Engineer: The target is an Activator of Hsp90 ATPase homologue 1/2-like C-terminal domain-containing protein from Mycobacteriales. Its site spans helices, strands and loops, with acidic residues around small hydrophobic ones.

The target sequence is: MTTITDVRREVTVATTPERAFDLFTNRMVEWWPEEHHLATSPVVAMTVEPRVGGRIYDSCEDGSESVWGQVTEWDPPAGFTFAWMITGTWQLETDVDKASRVSVSFAPDGDGTRVTVVHKDFWRLGEGGQGMADAVGAAEGWGSGLKRFAEFAAG

The starting design, an 86-residue minibinder, is: MSEKLRKELRKLFKKGLSDAQSAARRQGVSREPLKILAWFYRNIISGNLAEAKAKLEEVRRLAKELGKPAVEAVVKFMEEILSRVQ

Predicted complex (target, then binder):
């Protein structure tokens, strides 16, 4: 029985769910914290392939690509879920069954949209699961990332 | 190229690709022009201007064939990038 608590963070942005979904999935490279990339070459694009089984990957100046996610649910504009293809030692994971899950939802909230991230299934990483939960739940994790997203969406 | 120019191009490319991804999804356009744009950028930062111009011509042909504003916008973006390095 795993005891690793899911990490849940949210922000509200002053736009529609459709626009928020678009900003989150098609403009990720503009708001994603640069210090959180695994790549050593500057990242110039981040791509979310819009379908179940789609890849989430970074494209770098040196021509390399780093596939760090795989879409497992795709329901625009309400949300999507992906496998977080990163190991407990911060290496790329290739086995989707060993990857934690991230669900992102976009729900109306007054005149805006509540964007909620739930990072879950840390047990899939084995011994590295608690360390991953601590990292993405820390101040510089999803909370900081969503704050940057909200600032990007406002302006 | 200078590091200042490289940083400017990276910022422009991030926005241009994002614009193209959003428009392509809205208009139901395949990702082929986006792949060509990525190769274009790599040739720009490597100094291979002749190959970068060839990629621009590839997207110009696609823009004529498809007739979609999303693809026409990619052409204009590539032209803007080229103007900065020539």
């Amino acid at each position: 029985m795993t005891t690793i608590t899911d990490v849940r963070r949210e922000v509200t942005v002053a736009t529609t769910p459709e626009r928020a979904f678009d900003l989150f999935t098609n403009r990720m490279v503009e708001w994603w914290p640069e210090e959180h990339h695994l790549a050593t070459s500057p990242v110039v694009a981040m791509t979310v392939e819009p379908r179940v089984g789609g890849r989430i990957y970074d494209s770098c100046e040196d021509g390399s690509e780093s596939v760090w996610g795989q879409v497992t649910e795709w329901d625009p504009p309400a949300g999507f879920t992906f496998a977080w293809m990163i190991t407990g030692t911060w290496q790329l994971e290739t086995d989707v069954d060993k990857a934690s899950r991230v669900s992102v939802s976009f729900a109306p909230d007054g005149d805006g949209t509540r964007v909620t991230v739930v990072h879950k299934d840390f047990w899939r990483l084995g011994e590295g699961g608690q360390g991953m939960a601590d990292a993405v739940g820390a101040a510089e994790g999803w909370g900081s990332g969503l704050k940057r997203f909200a600032e990007f969406a406002a302006g | 190229m200078s590091e200042k120019l490289r940083k400017e191009l990276r910022k422009l490319f991030k926005k241009g690709l994002s614009d193209a991804q959003s428009a392509a999804r809205r208009q139901g356009v395949s990702r082929e022009p986006l792949k060509i744009l990525a190769w274009f950028y790599r040739n720009i930062i490597s100094g291979n201007l002749a190959e970068a111009k060839a990629k621009l011509e590839e997207v110009r042909r696609l823009a004529k064939e498809l007739g979609k504003p999303a693809v026409e916008a990619v052409v204009k973006f590539m032209e803007e990038i080229l103007s900065r390095v020539q």

Analyst: Every structure and binding effect here is computed, not measured. Each design is made from, and compared with, the best so far, called the incumbent.

Engineer: Binder Tyr41, in helix 2, rests on target Val44 and hydrogen-bonds to target Glu61. Is Tyr41 to Phe favourable for binding?

Analyst: No, it is predicted to be unfavourable, and no reliable bound pose emerges. Phenylalanine keeps the ring but lacks the hydroxyl, suggesting that the hydrogen bond matters in this design.

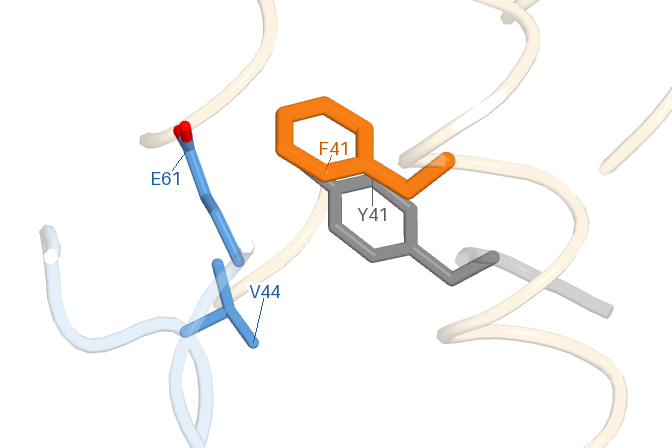
Tyr41 to Phe, with the old side chain gray, the new one orange, and target Val44 and Glu61 blue. Throughout, dashed lines are the polar contacts of just the one model drawn; the text goes by what most predictions agree on, which may be fewer bonds.

Engineer: In binder helix 1, Leu17 touches target Ala45, Ser18 meets target Arg27 and Glu30, and Arg25 reaches target Thr25, Asn26 and Trp74. Consider Leu17 to Tyr, Ser18 to Pro and Arg25 to Ile, plus Gly67 to Lys at a loop position without steady contact. Do they raise, lower or preserve binding?

Analyst: They lower predicted binding and leave the pose uncertain. Proline may disrupt the helix, and isoleucine cannot supply arginine's hydrogen bonds, but no single mutation can be blamed.

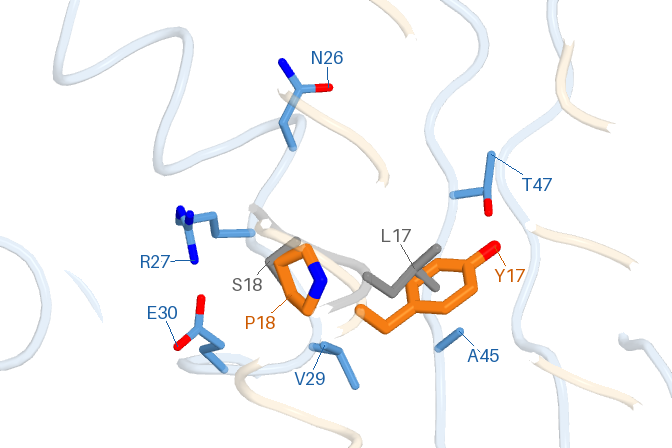
Ser18 to Pro and Leu17 to Tyr, with target Arg27, Glu30 and Ala45.

Engineer: Binder Ser18 hydrogen-bonds to target Glu30. Would you expect Ser18 to Ile alone to loosen the hold?

Analyst: Yes, the modelled hold loosens, with no dependable placement. A branched hydrocarbon probably fits poorly where a small hydroxyl meets charged neighbours.

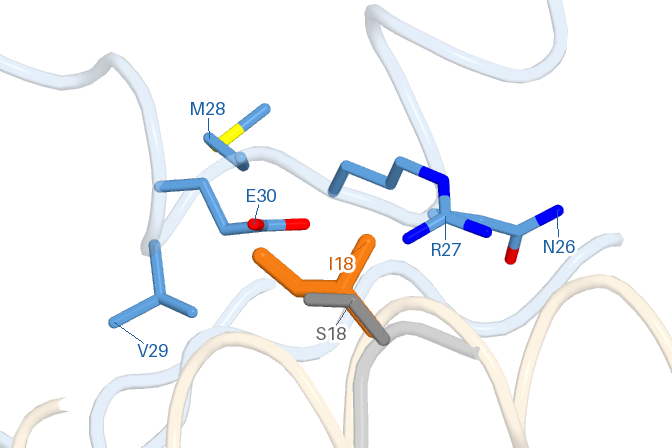
Ser18 to Ile, overlaid on the earlier pose beside target Arg27 and Glu30.

Engineer: Binder Tyr41 touches both Val44 and the acidic Glu61 on the target. Is Tyr41 to Lys favourable?

Analyst: No, the prediction is unfavourable and the pose unresolved. Lysine could pair with the acid, but apparently cannot replace a ring and hydroxyl together.

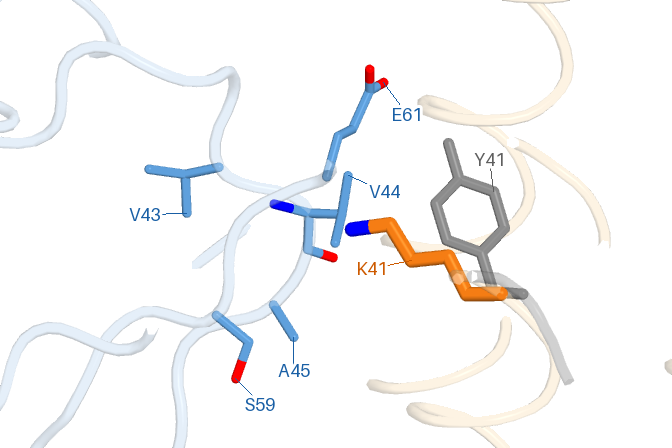
Tyr41 to Lys, overlaid on the earlier pose near target Val44 and Glu61.

Engineer: Binder Asp19, in helix 1, forms a salt bridge with target Arg27. What does Asp19 to Trp do to binding?

Analyst: It lowers computed binding, with no trustworthy contacts to inspect. Losing the charge pair is the likely cost.

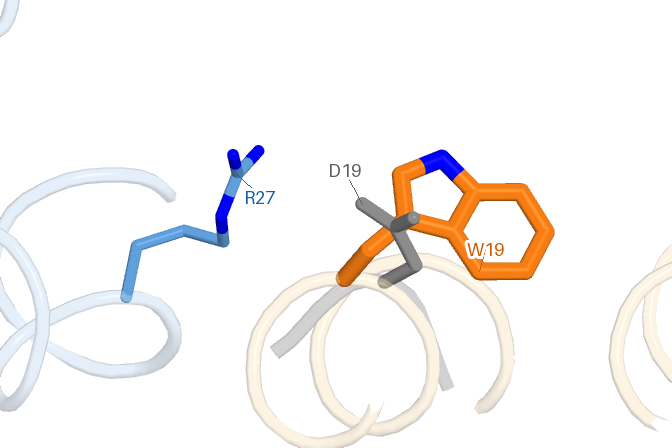
Asp19 to Trp, beside target Arg27.

Engineer: Binder Lys14, in helix 1, lies against target Val29 and Val44 and pairs with target Glu34. Would Lys14 to Met loosen the hold?

Analyst: Yes, it is expected to, and the binding geometry becomes uncertain. Methionine is similarly long but neutral, so this position probably needs the positive tip.

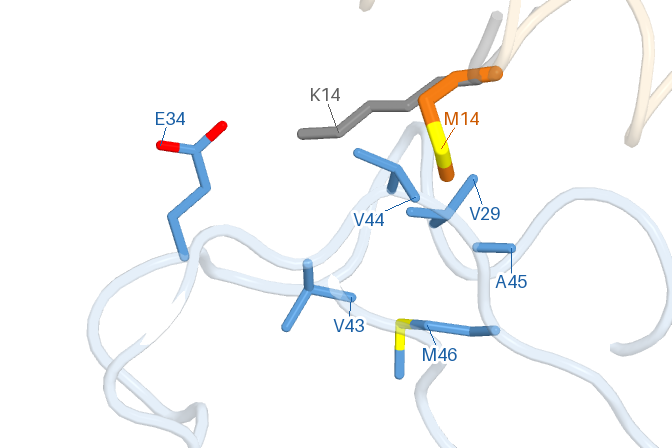
Lys14 to Met, overlaid on the earlier pose with target Val29, Glu34 and Val44.

Engineer: Binder Arg31, in helix 2, only grazes target Thr47. Is Arg31 to Glu favourable?

Analyst: Yes, it is predicted to be, and this becomes the incumbent. Glu31 has no steady partner. Binder Arg25 trades its bond to target Thr25 for target Pro50 and the Val48 backbone, while binder Gln21 loses packing against target Asn26 and a bond to Thr47. These shifts do not clearly explain the gain.

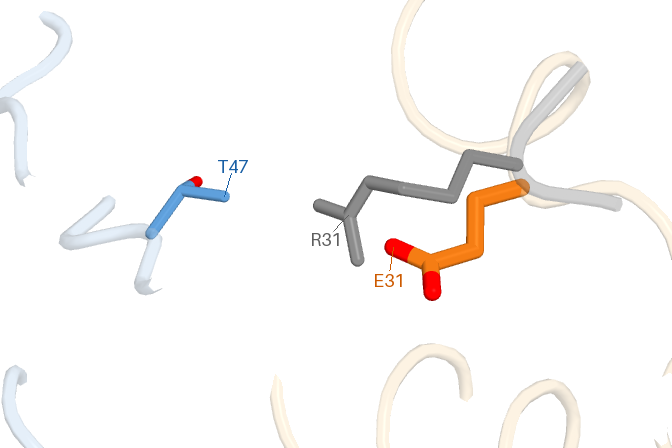
Arg31 to Glu, near target Thr47.

Engineer: Binder Leu17 sits against target Ala45. Consider Leu17 to Phe. Does binding rise, fall or stay level?

Analyst: Predicted binding rises greatly, making this the incumbent. Phe17 still covers that alanine, while binder Gln21 regains packing against target Asn26 and bonds to the target's Met46 backbone. The helix may seat better, although binder Glu31 now approaches the like-charged target Glu49.

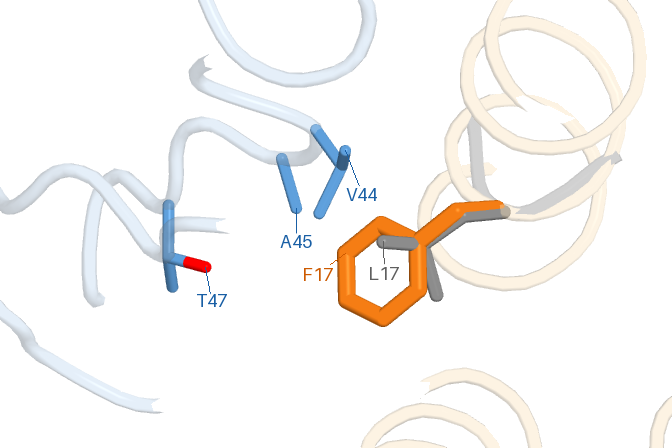
Leu17 to Phe, with target Val44, Ala45 and Thr47.

Engineer: Binder Ser18 still touches target Arg27 and bonds to target Glu30. Would Ser18 to Val loosen the hold?

Analyst: Yes, in the prediction it does. Valine touches target Arg27, Val29 and Glu30 without the hydrogen bond, and binder Gln21 loses target Asn26. As with isoleucine, packing seems a poor substitute for the hydroxyl.

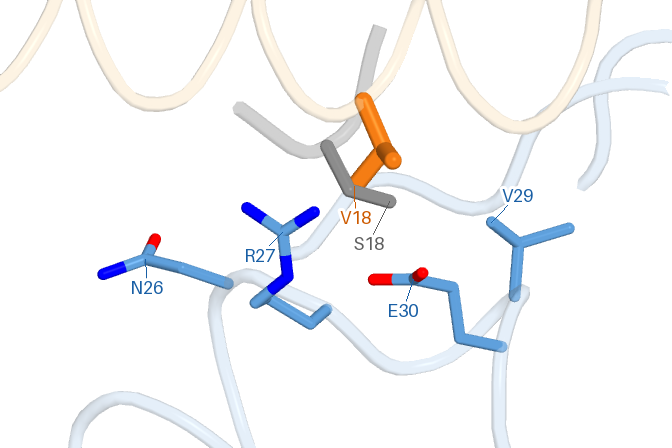
Ser18 to Val, with target Arg27, Val29 and Glu30.

Engineer: In helix 1, binder Phe13 and Lys14 touch target Val44, Lys14 and Asp19 form salt bridges, and Gln21 bonds to the target backbone at Asn26 and Met46. Are Phe13 to Met, Lys14 to Phe, Asp19 to Tyr and Gln21 to Thr favourable together?

Analyst: No, they are predicted to be strongly unfavourable, with no credible pose. Removing the charge pairs and shortening a backbone-binding side chain could both contribute, but their effects cannot be separated.

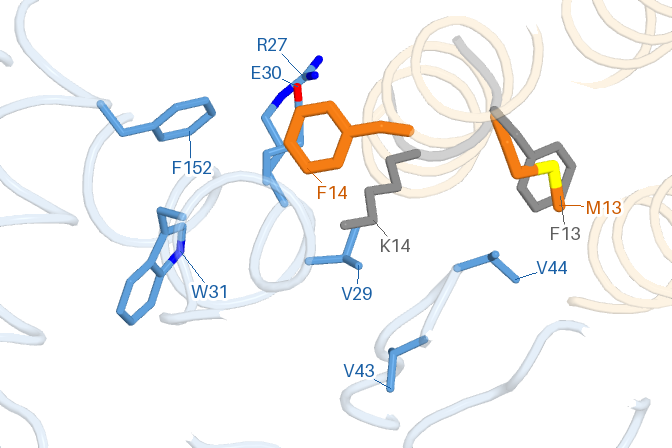
Lys14 to Phe and Phe13 to Met, overlaid on the earlier pose near target Val29 and Val44.

Engineer: Binder Lys14 and Gln21 have those same partners, Ile45 in helix 2 brushes target Glu61, and Ser83 in helix 4 has no steady contact. How do Lys14 to Arg, Gln21 to Arg, Ile45 to Met and Ser83 to Glu affect binding?

Analyst: They lower modelled binding. Arg14 adds a bond to the target's Val43 backbone and Arg21 to target Thr47, while Met45 and Glu83 add nothing. However, binder Arg6 loses target Glu61, and binder Ser22 loses target Asp22. Losses elsewhere may outweigh the local gains.

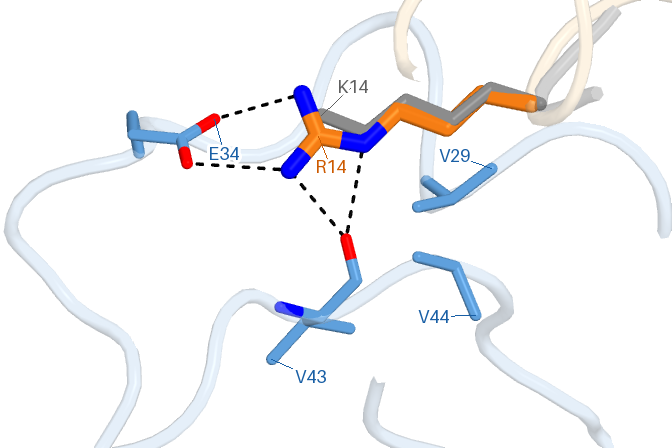
Lys14 to Arg, with target Val29, Glu34, Val43 and Val44.

Engineer: Binder Phe17 covers target Ala45. Would Phe17 to Gln loosen the hold?

Analyst: No, the predicted hold is about unchanged, and the incumbent stays. Glutamine touches the same alanine, and binder Gln21 gains a bond to target Thr47. An aromatic ring therefore seems unnecessary here.

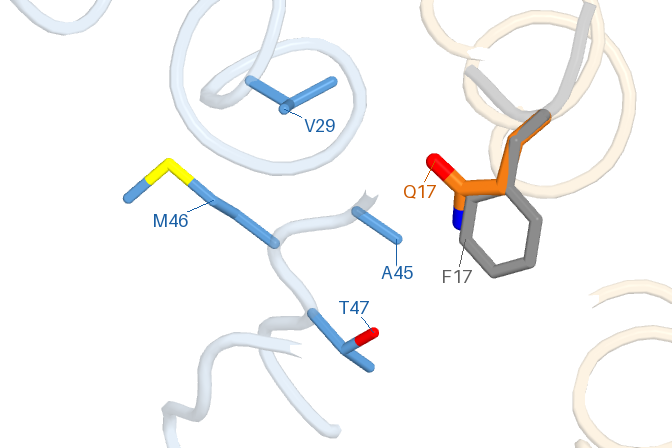
Phe17 to Gln, with target Ala45 and Thr47.

Engineer: Binder Gln21 bonds to the backbone of target Asn26 and Met46. Is Gln21 to Tyr favourable?

Analyst: No, it is computed to be far worse. Tyrosine lies against target Asn26 and Thr47 and bonds to the Val48 backbone, but the original bonds disappear. A slender amide probably bridges the target's helix and strand better than a rigid ring.

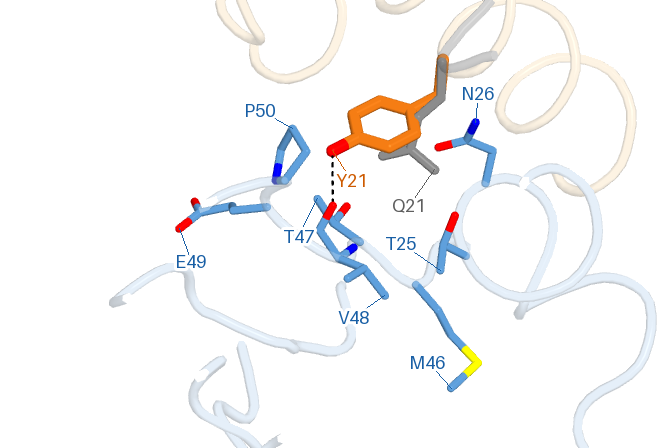
Gln21 to Tyr, with target Asn26, Met46, Thr47 and Val48.

Engineer: Binder Trp39, in helix 2, makes no lasting target contact. Consider Trp39 to Lys. Does it raise, lower or preserve binding?

Analyst: It raises predicted binding and joins the incumbent. Lys39 has no steady partner either. Binder Glu31 now touches target Glu49, and binder Lys35 nears target Arg55. Both pair like charges, so the contacts leave the gain unexplained.

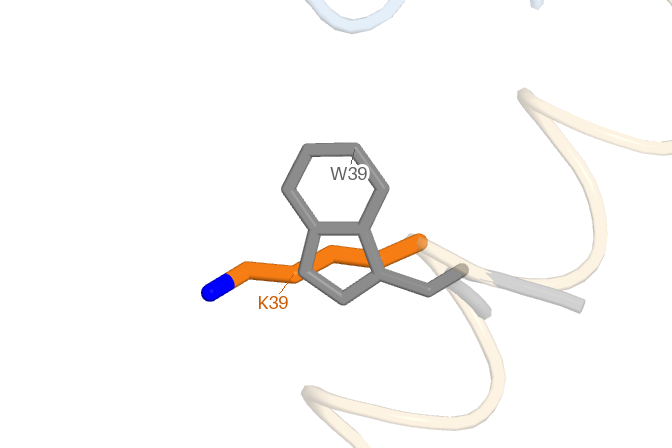
Trp39 to Lys, with no target residue close enough to draw.

Engineer: Binder Lys14 pairs with target Glu34. In binder helix 2, Lys35 is near target Arg55, Arg42 rests on target Asp62 and Gly63, and Ile45 skims target Glu61. Would Lys14 to Arg, Lys35 to Ser, Arg42 to Ala and Ile45 to Tyr loosen the hold?

Analyst: No, they tighten the modelled hold, and all carry forward. Arg14 keeps lysine's contacts and adds the target's Val43 backbone. Ser35 removes a possible repulsion, Ala42 makes only light contact, and Tyr45 lies against target Glu61 and Asp62, hydrogen-bonding to the former. Together these plausibly outweigh binder Arg6 losing target Glu61 and binder Arg10 losing target Val44, but none earns individual credit.

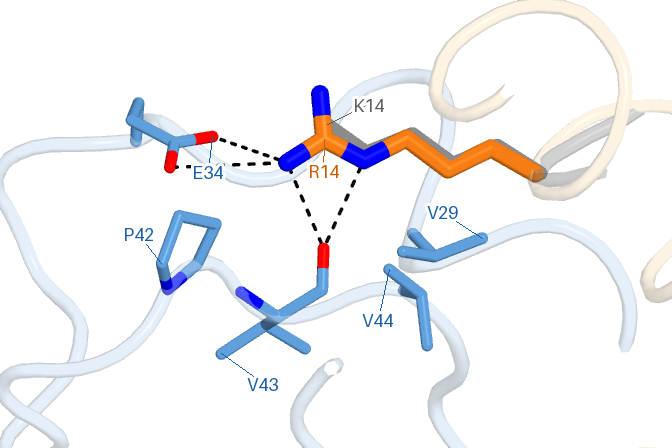
Lys14 to Arg, with target Val29, Glu34, Pro42, Val43 and Val44.

Engineer: Binder Phe17 still rests on target Ala45. Is Phe17 to Tyr favourable?

Analyst: It is predicted to be about neutral, so Phe17 stays. Tyrosine keeps the packing and adds a hydrogen bond to target Thr47, which may only repay the cost of taking its hydroxyl out of water.

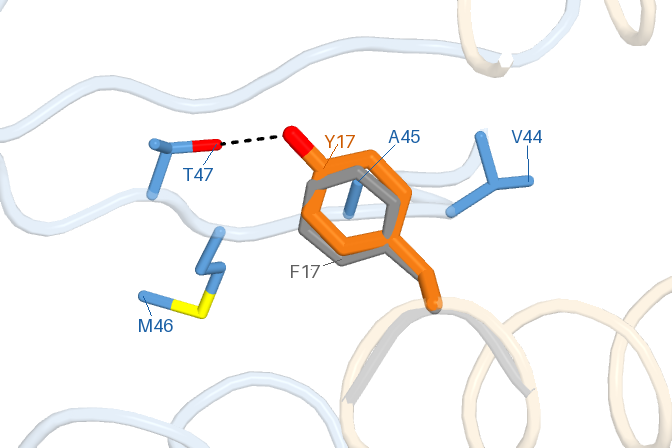
Phe17 to Tyr, with target Ala45 and Thr47.

Engineer: Which design is best overall?

Analyst: The one carrying Lys14 to Arg, Leu17 to Phe, Arg31 to Glu, Lys35 to Ser, Trp39 to Lys, Arg42 to Ala and Ile45 to Tyr. It is predicted to bind far better than the start, with a confidently modelled interface.

Its sequence is: MSEKLRKELRKLFRKGFSDAQSAARRQGVSEEPLSILAKFYANIYSGNLAEAKAKLEEVRRLAKELGKPAVEAVVKFMEEILSRVQ

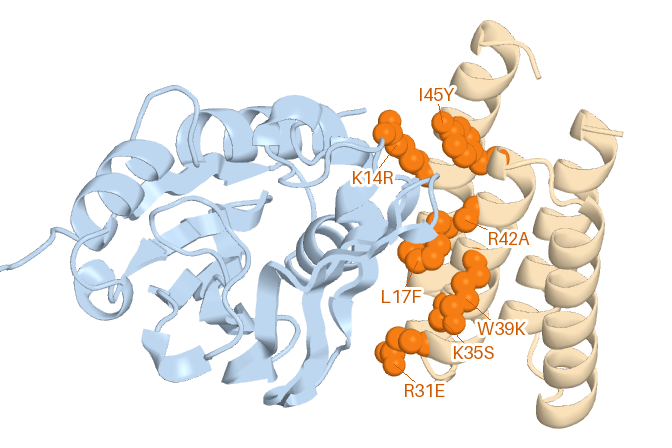
The whole final complex, with the target pale blue, the binder pale orange, and side chains that differ from the start as orange spheres.

Engineer: What does this target want from a binder?

Analyst: The predictions favour a helix that covers target Val44 and Ala45 while satisfying the polar groups around them. Binder Phe13 and position 17 provide the cover, with Phe, Gln or Tyr serving comparably at 17 and Leu less well. Around them, the favoured binder residues are a long, positive side chain at 14 for target Glu34, a small hydroxyl at 18 for target Glu30, an acid at 19 for target Arg27, and glutamine at 21 for the target backbone. Binder Arg25 extends the interface to target Thr25, Asn26, Pro50 and Trp74.

In the best model, binder Arg10, Tyr41 and Tyr45 gather around target Glu61, although Tyr41 now packs there without its hydrogen bond. Binder Glu31 forms a salt bridge with target Arg51, and Lys is favoured over Trp at binder position 39 despite making no steady contact.

The predictions argue against removing the binder's charges at 14 and 19, putting branched hydrophobic residues at 18 or tyrosine at 21, and replacing Tyr41 with Phe or Lys.